Student: A tryptophan sits on a loop at this site, in a target that is a cupin 2 conserved barrel domain-containing protein. How does an 83-residue minibinder engage the surface around it?

The target sequence is: MKKYSLQKMTRGWFIGDFSPACLKTKAAEAGVKLYKKGDYEEAHFHKVATEVTAIISGKAKVNGRRYGAGDILVIEPGECADFLALEDVRTVVIKIPGAPNDKFIKEGPGNAEHCNPHGGKRKPLPRRRL

The starting binder is: MDEELKFLLKKFYESKNDRQSLKELAKEFMKKFGKSENEYLYFVQNPGDGISSDDFFYFYEKGKEYYVVLSKSGKKKVKELFQ

Co-folded model of the target and the binder:
Amino acid sequence: MKKYSLQKMTRGWFIGDFSPACLKTKAAEAGVKLYKKGDYEEAHFHKVATEVTAIISGKAKVNGRRYGAGDILVIEPGECADFLALEDVRTVVIKIPGAPNDKFIKEGPGNAEHCNPHGGKRKPLPRRRL
Amino acid sequence: MDEELKFLLKKFYESKNDRQSLKELAKEFMKKFGKSENEYLYFVQNPGDGISSDDFFYFYEKGKEYYVVLSKSGKKKVKELFQ
């Protein structure tokens, strides 16, 4: 058994195809993210990975809806999501598979429709079966 | 301040452009820091130090071309550092 320190990981990411990592692999990425109240991640999507985000503590707004401790969000490839920390927030994030060029935005009129963070109905995107 | 992050943000400041060619910016970063393309791509995706979350960059695809784009936080940081 080997011990590691989360504080020595880059941006809280401790599994993936990068260094440092507790387990170097292309199969997945796993990380712990800490947000301060008011931190905002703009609406974006992943082309390849399914993201699973578990909220461990605090409250957040995602696509206009509020979530708190114990909530787990599954964000499919091509699905747009933003993230607003309503208080200090801690999450665990898993992305399957790992992908280094995967965090995208869309610009122009289509981007507004695909990456609408207001929590209204968004355009359905094709879903892959797992 | 992380020197890799400052270098990337300075490129946006010098160009006066919120968008950079992914490939051209990669060549400059990799030459400057002796890093692999994979290290560059992951750094752009999760830049900076510690586990605090500030998103400075996103990827953008238009046709067959890829770009690195400043976020709103990235634009603010450029102003803080260089203006």

Tutor: All structures and binding effects here are computed, not measured. Binder helix 3 lies against target Trp13, Phe18 and Pro100, the following loop runs past target Arg11, and binder strand 2 pairs with target Lys103 and Ile105. Each variant is compared with the best design so far, the reference.

Student: Could you help me understand the effect of Tyr58→Phe on how well the binder recognises the target?

Tutor: Predicted recognition suffers badly. In strand 2, Tyr58 hydrogen-bonds to the backbone of target Glu42 and packs against Glu42, His44, Lys103 and Ile105. With phenylalanine, no reliable bound arrangement emerges. Only the hydroxyl is removed, so it presumably matters in this partly polar spot. Tyrosine stays.

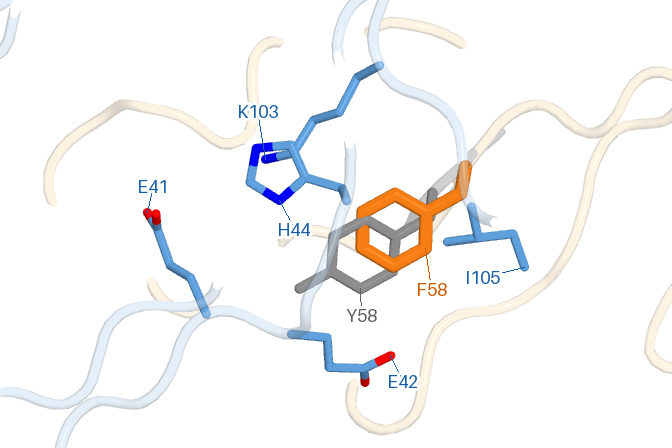
Tyr58→Phe beside target Glu42, His44, Lys103 and Ile105, with the old side chain gray, the new one orange and target residues blue. Here and below, any dashes link polar atoms that lie close in one sampled model; a bond that most other predictions lack is treated as absent in the text.

Student: True or false: relative to the reference, Ile51→Asp would favor binding.

Tutor: True, as predicted, and it becomes the reference. Loop residue Ile51 rests on target Leu34; aspartate instead makes a backbone hydrogen bond to target Arg11, while binder Ser52 gains contact with target Lys33. An acid may suit these basic surroundings, though a backbone bond cannot establish that.

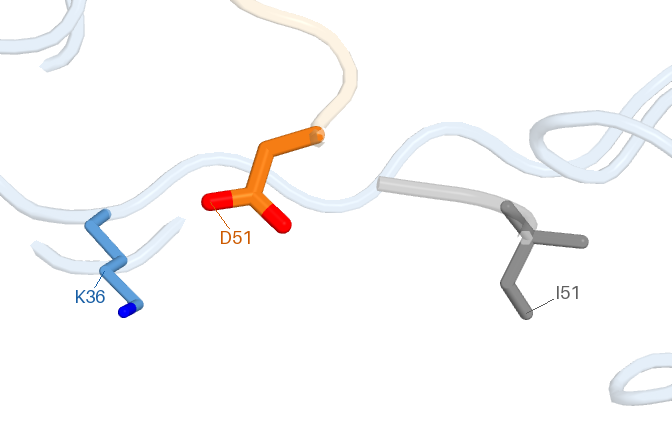
Ile51→Asp near target Lys36, with the old binder laid onto the new pose.

Student: Rate Phe59→Gln: helps, hurts, or neutral?

Tutor: It hurts predicted binding and is dropped. Both residues keep strand 2's backbone pairing with target Lys103 and Ile105. Glutamine hydrogen-bonds to target Asn101, but where the ring packs on Asn101, Lys103 and Phe104, it packs only on Phe104. Hydrogen bonds from helix 3 also disappear. A broad ring seems more valuable here than a polar contact.

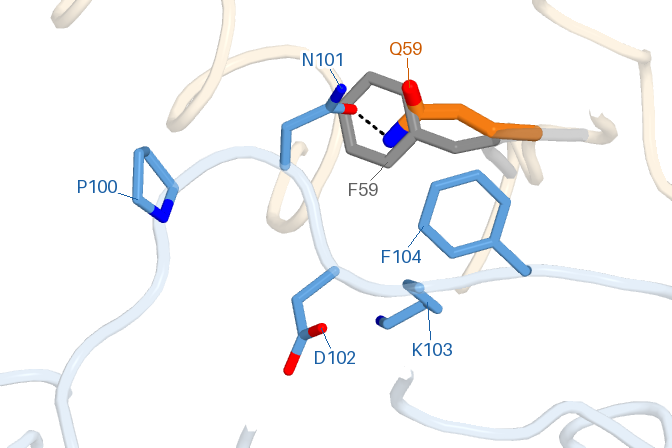
Phe59→Gln beside target Asn101, Lys103 and Phe104.

Student: Suppose Asp18→Leu were introduced. What would happen to binding?

Tutor: Little change is expected, so the reference stands. Loop residue Asp18 has no lasting target contact. Leucine reaches target Pro109, but binder residues 51 to 53 lose contacts, perhaps offsetting that.

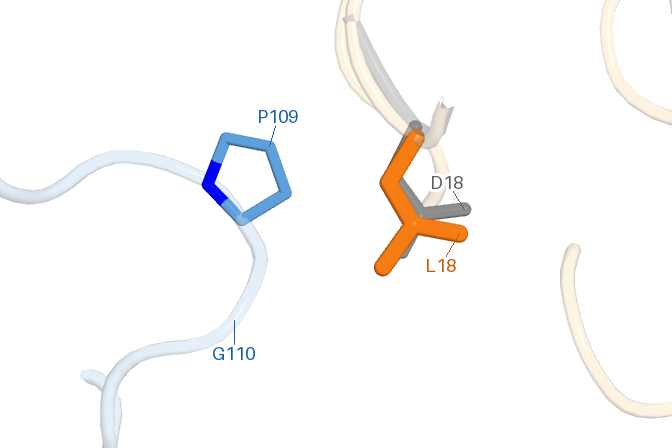
Asp18→Leu near target Pro109 and Gly110.

Student: How does Asp51→Val + Leu70→Thr affect recognition?

Tutor: Predicted recognition falls sharply, and neither is kept. Valine gives up the backbone bond to target Arg11 and settles on Leu34, as isoleucine did. Position 70, in strand 3, has no steady target contact either way. This fits a preference for aspartate at 51, but threonine could also be disturbing the binder's fold.

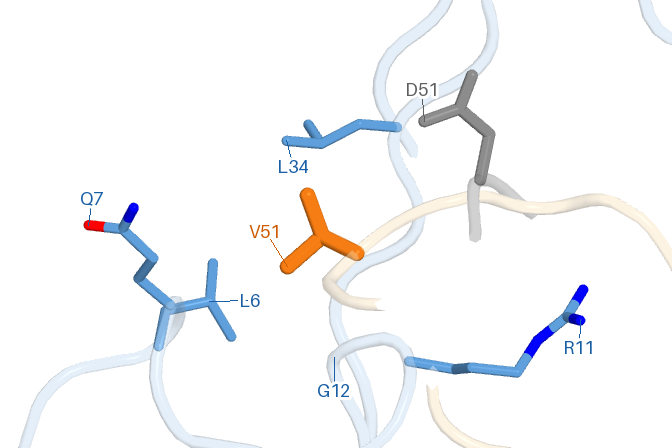
Asp51→Val near target Arg11 and Leu34, with the old binder laid onto the new pose.

Student: True or false: Leu22→Gln + Lys72→Leu would favor binding.

Tutor: True in the predictions, and both enter the reference. Position 22, in helix 2, only grazes target Asn101 before and after. Position 72, in helix 4, keeps its packing and backbone bond with target Glu42. Binder Asp49 gains a backbone bond to target Arg11, but the contacts neither explain the improvement clearly nor single out either substitution.

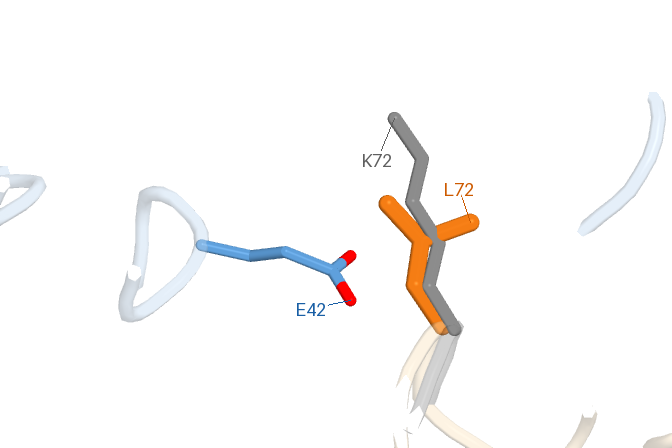
Lys72→Leu beside target Glu42.

Student: Does Gly48→Glu + Tyr60→Phe help, hurt, or leave things unchanged?

Tutor: It is predicted to be neutral and is not adopted. Glutamate in the loop packs on target Thr10, which glycine hardly reaches. In strand 2, Phe60 retains tyrosine's packing on target Ile105, Lys106 and Glu107, losing Gly108. This hydroxyl appears dispensable, at least in this pair.

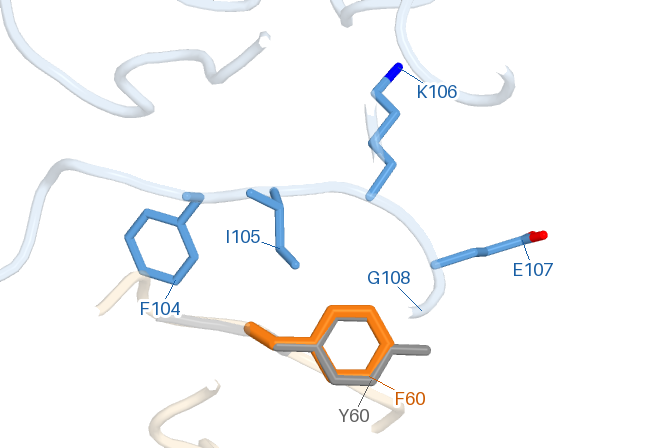
Tyr60→Phe along target Ile105, Lys106, Glu107 and Gly108.

Student: Suppose the binder carried Asp54→Val. What then?

Tutor: Predicted binding improves, giving a new reference. This loop position trades a backbone bond to target Arg11 for packing on target Asp39. Arg11 gains a salt bridge with binder Asp2 and contact with binder Phe43, although some hydrogen bonds are lost elsewhere. Asp54 comes close to target Asp39 in some earlier variants, so removing its charge plausibly eases repulsion.

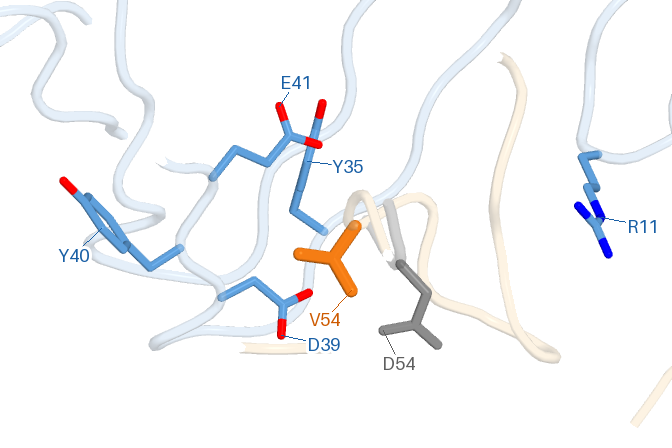
Asp54→Val among target Arg11, Tyr35, Asp39 and Glu41.

Student: Help me understand what Tyr60→Trp does to recognition.

Tutor: It looks essentially the same in the predictions, so tyrosine remains. The larger ring keeps target Ile105, Glu107 and Gly108, and exchanges Lys106 for Pro109. There is apparently room for bulk but little reward.

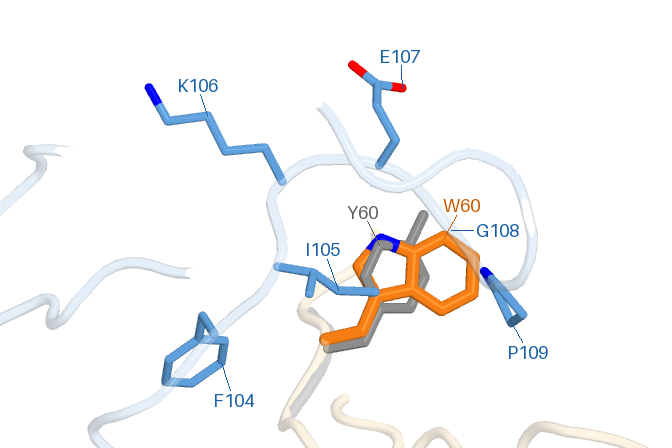
Tyr60→Trp along target Ile105, Lys106, Glu107, Gly108 and Pro109.

Student: True or false: Gly48→Glu + Asp55→Ser would favor binding.

Tutor: False; predicted binding is about unchanged, and the reference holds. Glu48 hydrogen-bonds to target Thr10 and packs on Thr10 and Arg11, well beyond glycine's reach. In the same loop, Asp55 forms a salt bridge with target Lys103 but lies near the like charge of Glu41. Serine hydrogen-bonds to both, so losing an attraction and a repulsion may roughly cancel.

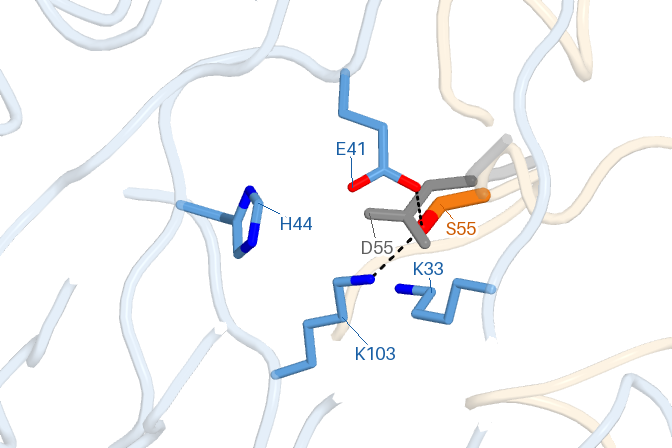
Asp55→Ser near target Lys33, Glu41, His44 and Lys103.

Student: How would you rate Tyr42→Arg?

Tutor: It hurts in the predictions and is left behind. From helix 3, Tyr42 packs on target Asp17, Phe18, Glu29, Ala99 and Pro100, hydrogen-bonding to Glu29 and the Ala99 backbone. Arginine forms a salt bridge with Glu29 but packs only on Phe18. The charge pair seemingly cannot replace the ring's wide coverage.

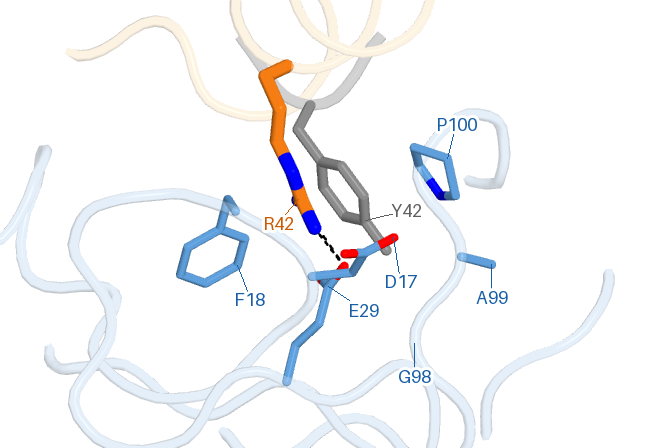
Tyr42→Arg among target Asp17, Phe18, Glu29, Ala99 and Pro100.

Student: What would happen with Asn38→Lys + Tyr40→Phe + Phe56→Leu?

Tutor: Binding is expected to improve, and all three join the reference. In helix 3, Asn38 hydrogen-bonds to the backbone of target Asp17, whereas lysine packs on that residue and forms a salt bridge with it. Binder positions 40, in the same helix, and 56, in the loop, stay without steady target contacts. The salt bridge is a tempting explanation, but no variant isolates it.

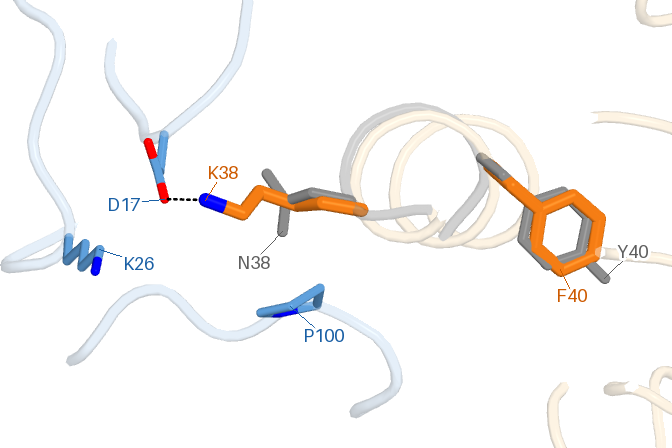
Asn38→Lys and Tyr40→Phe, with target Asp17, Lys26 and Pro100.

Student: I wonder how Gly63→Asp affects recognition.

Tutor: Computed recognition hardly moves, and glycine stays. Neither residue at this loop position holds a target contact, so the added charge has no evident partner.

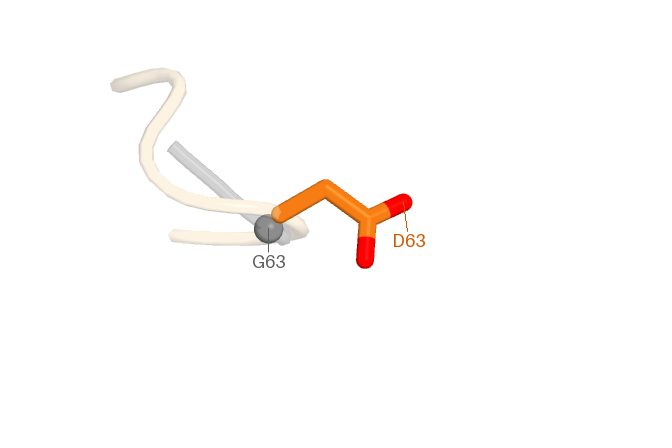
Gly63→Asp, with no target residue close enough to be drawn.

Student: True or false: Asn46→Met would favor binding.

Tutor: False; binding is predicted to be much the same, so it is not retained. Just after helix 3, Asn46 lies against target Trp13. Methionine touches both Trp13 and Phe18, a reasonable nonpolar match, but binder Gln45 loses a hydrogen bond to the target Lys103 backbone. More contact need not bring a net gain.

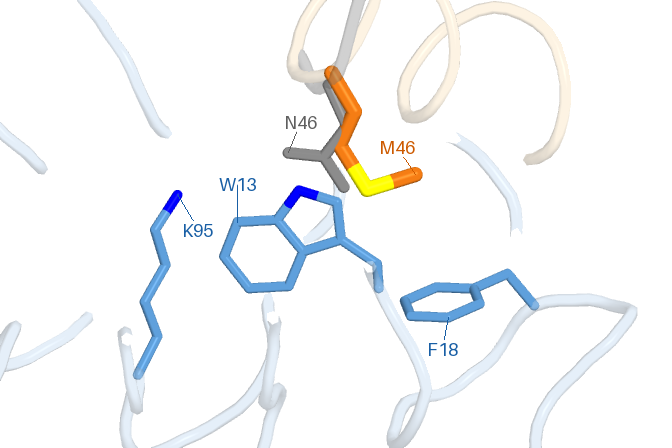
Asn46→Met near target Trp13, Phe18 and Lys95.

Student: Rate Gly50→Glu for me.

Tutor: Neutral, by prediction, and the reference is unchanged. Neither loop residue makes a lasting target contact here. Neighbouring binder Asp51, which in the reference packs and forms a salt bridge with target Lys36, loses both without apparent cost.

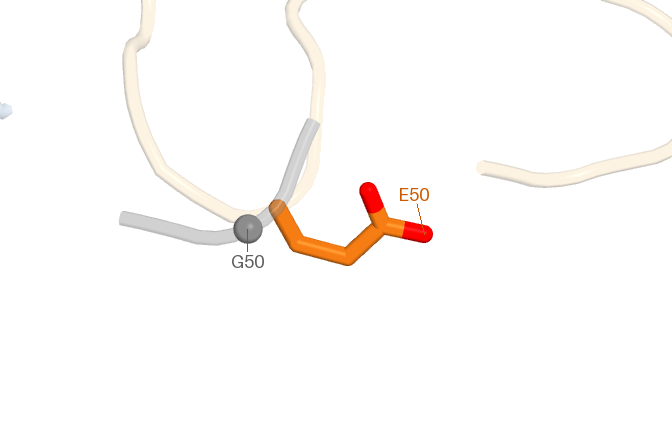
Gly50→Glu, with no target residue near enough to be shown.

Student: Suppose Phe43→Tyr + Tyr60→Val + Leu72→Lys were introduced together.

Tutor: Probably little change in computed binding, and none is carried forward. Position 43, in helix 3, still packs on target Arg11. Val60 still meets target Ile105 and Glu107, without tyrosine's hydrogen bond to Glu107. Lys72 matches leucine's contacts with target Tyr40 and Glu42. These positions look tolerant, though opposing effects could be hidden.

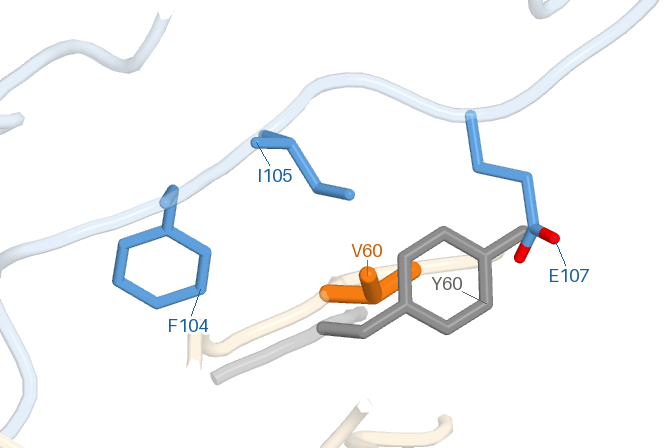
Tyr60→Val beside target Phe104, Ile105 and Glu107.

Student: What is the effect of Val69→Tyr on recognition?

Tutor: Predicted recognition is essentially level, so valine remains. In strand 3, Val69 packs on target Ile105. Tyrosine adds packing on target Glu42 and Pro109 and a hydrogen bond to Glu42. The contacts do not explain why that brings no benefit.

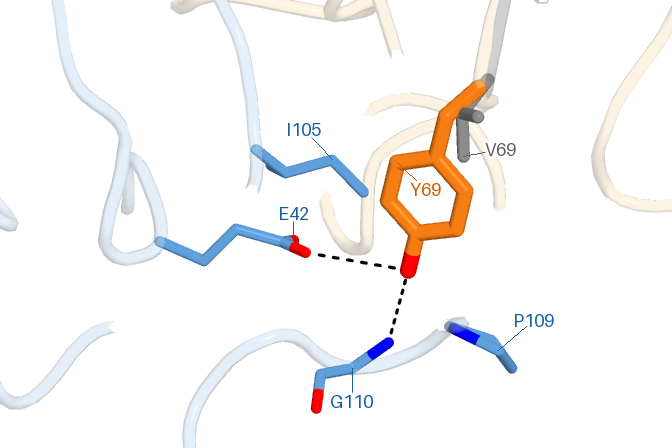
Val69→Tyr near target Glu42, Ile105, Pro109 and Gly110.

Student: True or false: Tyr58→His would favor binding.

Tutor: False; it is predicted to weaken binding and is not kept. Histidine preserves packing on target Glu42, His44 and Ile105 but loses Lys103, and binder Asp55 loses its salt bridge with target Lys33. Since phenylalanine also fares poorly, tyrosine's combination of reach and a polar tip probably matters, even though its bond to the Glu42 backbone is absent from this reference.

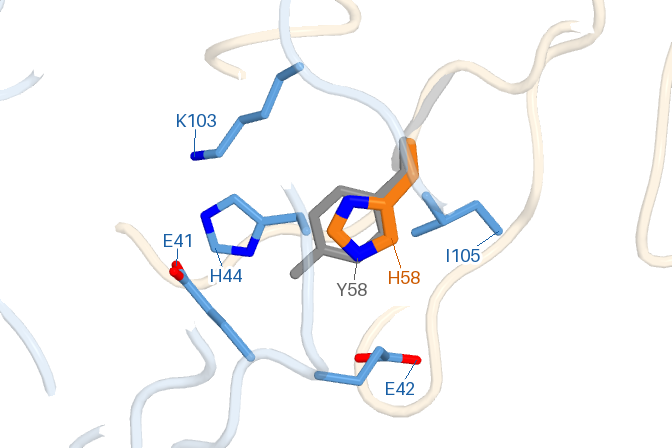
Tyr58→His beside target Glu42, His44, Lys103 and Ile105.

Student: Which design is best overall?

Tutor: The reference carrying Leu22→Gln + Asn38→Lys + Tyr40→Phe + Ile51→Asp + Asp54→Val + Phe56→Leu + Lys72→Leu. It is predicted to bind far better than the start, with a confidently modelled interface.

Its sequence is: MDEELKFLLKKFYESKNDRQSQKELAKEFMKKFGKSEKEFLYFVQNPGDGDSSVDLFYFYEKGKEYYVVLSLSGKKKVKELFQ

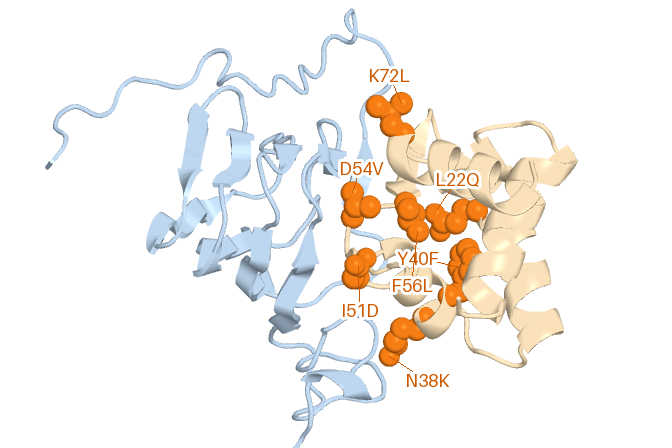
The final complex, with the target pale blue, the binder pale orange and side chains that differ from the start as orange spheres.

Student: So what does this target want from a binder?

Tutor: The predictions favor aromatic residues at the heart of the binder's interface: Tyr42 over target Phe18, Glu29 and Pro100; Tyr58 among target Glu42, His44, Lys103 and Ile105; and Phe59 against target Asn101, Lys103 and Phe104, with its backbone paired to the target's strand.

Around them, the predictions favor side chains suited to the local charge: aspartate at binder position 51 near target Lys36, uncharged valine at 54 beside target Asp39 and Glu41, and, less certainly, lysine at 38 facing target Asp17. Binder position 60 accepts varied side chains that pack on target Ile105, while extra contacts from 18, 46, 48 and 69 bring no clear predicted gain. The things to avoid are a branched hydrophobe at 51, an acid at 54, removing the hydroxyl or shortening the side chain at 58, and trading the rings at 42 or 59 for a salt bridge or hydrogen bond.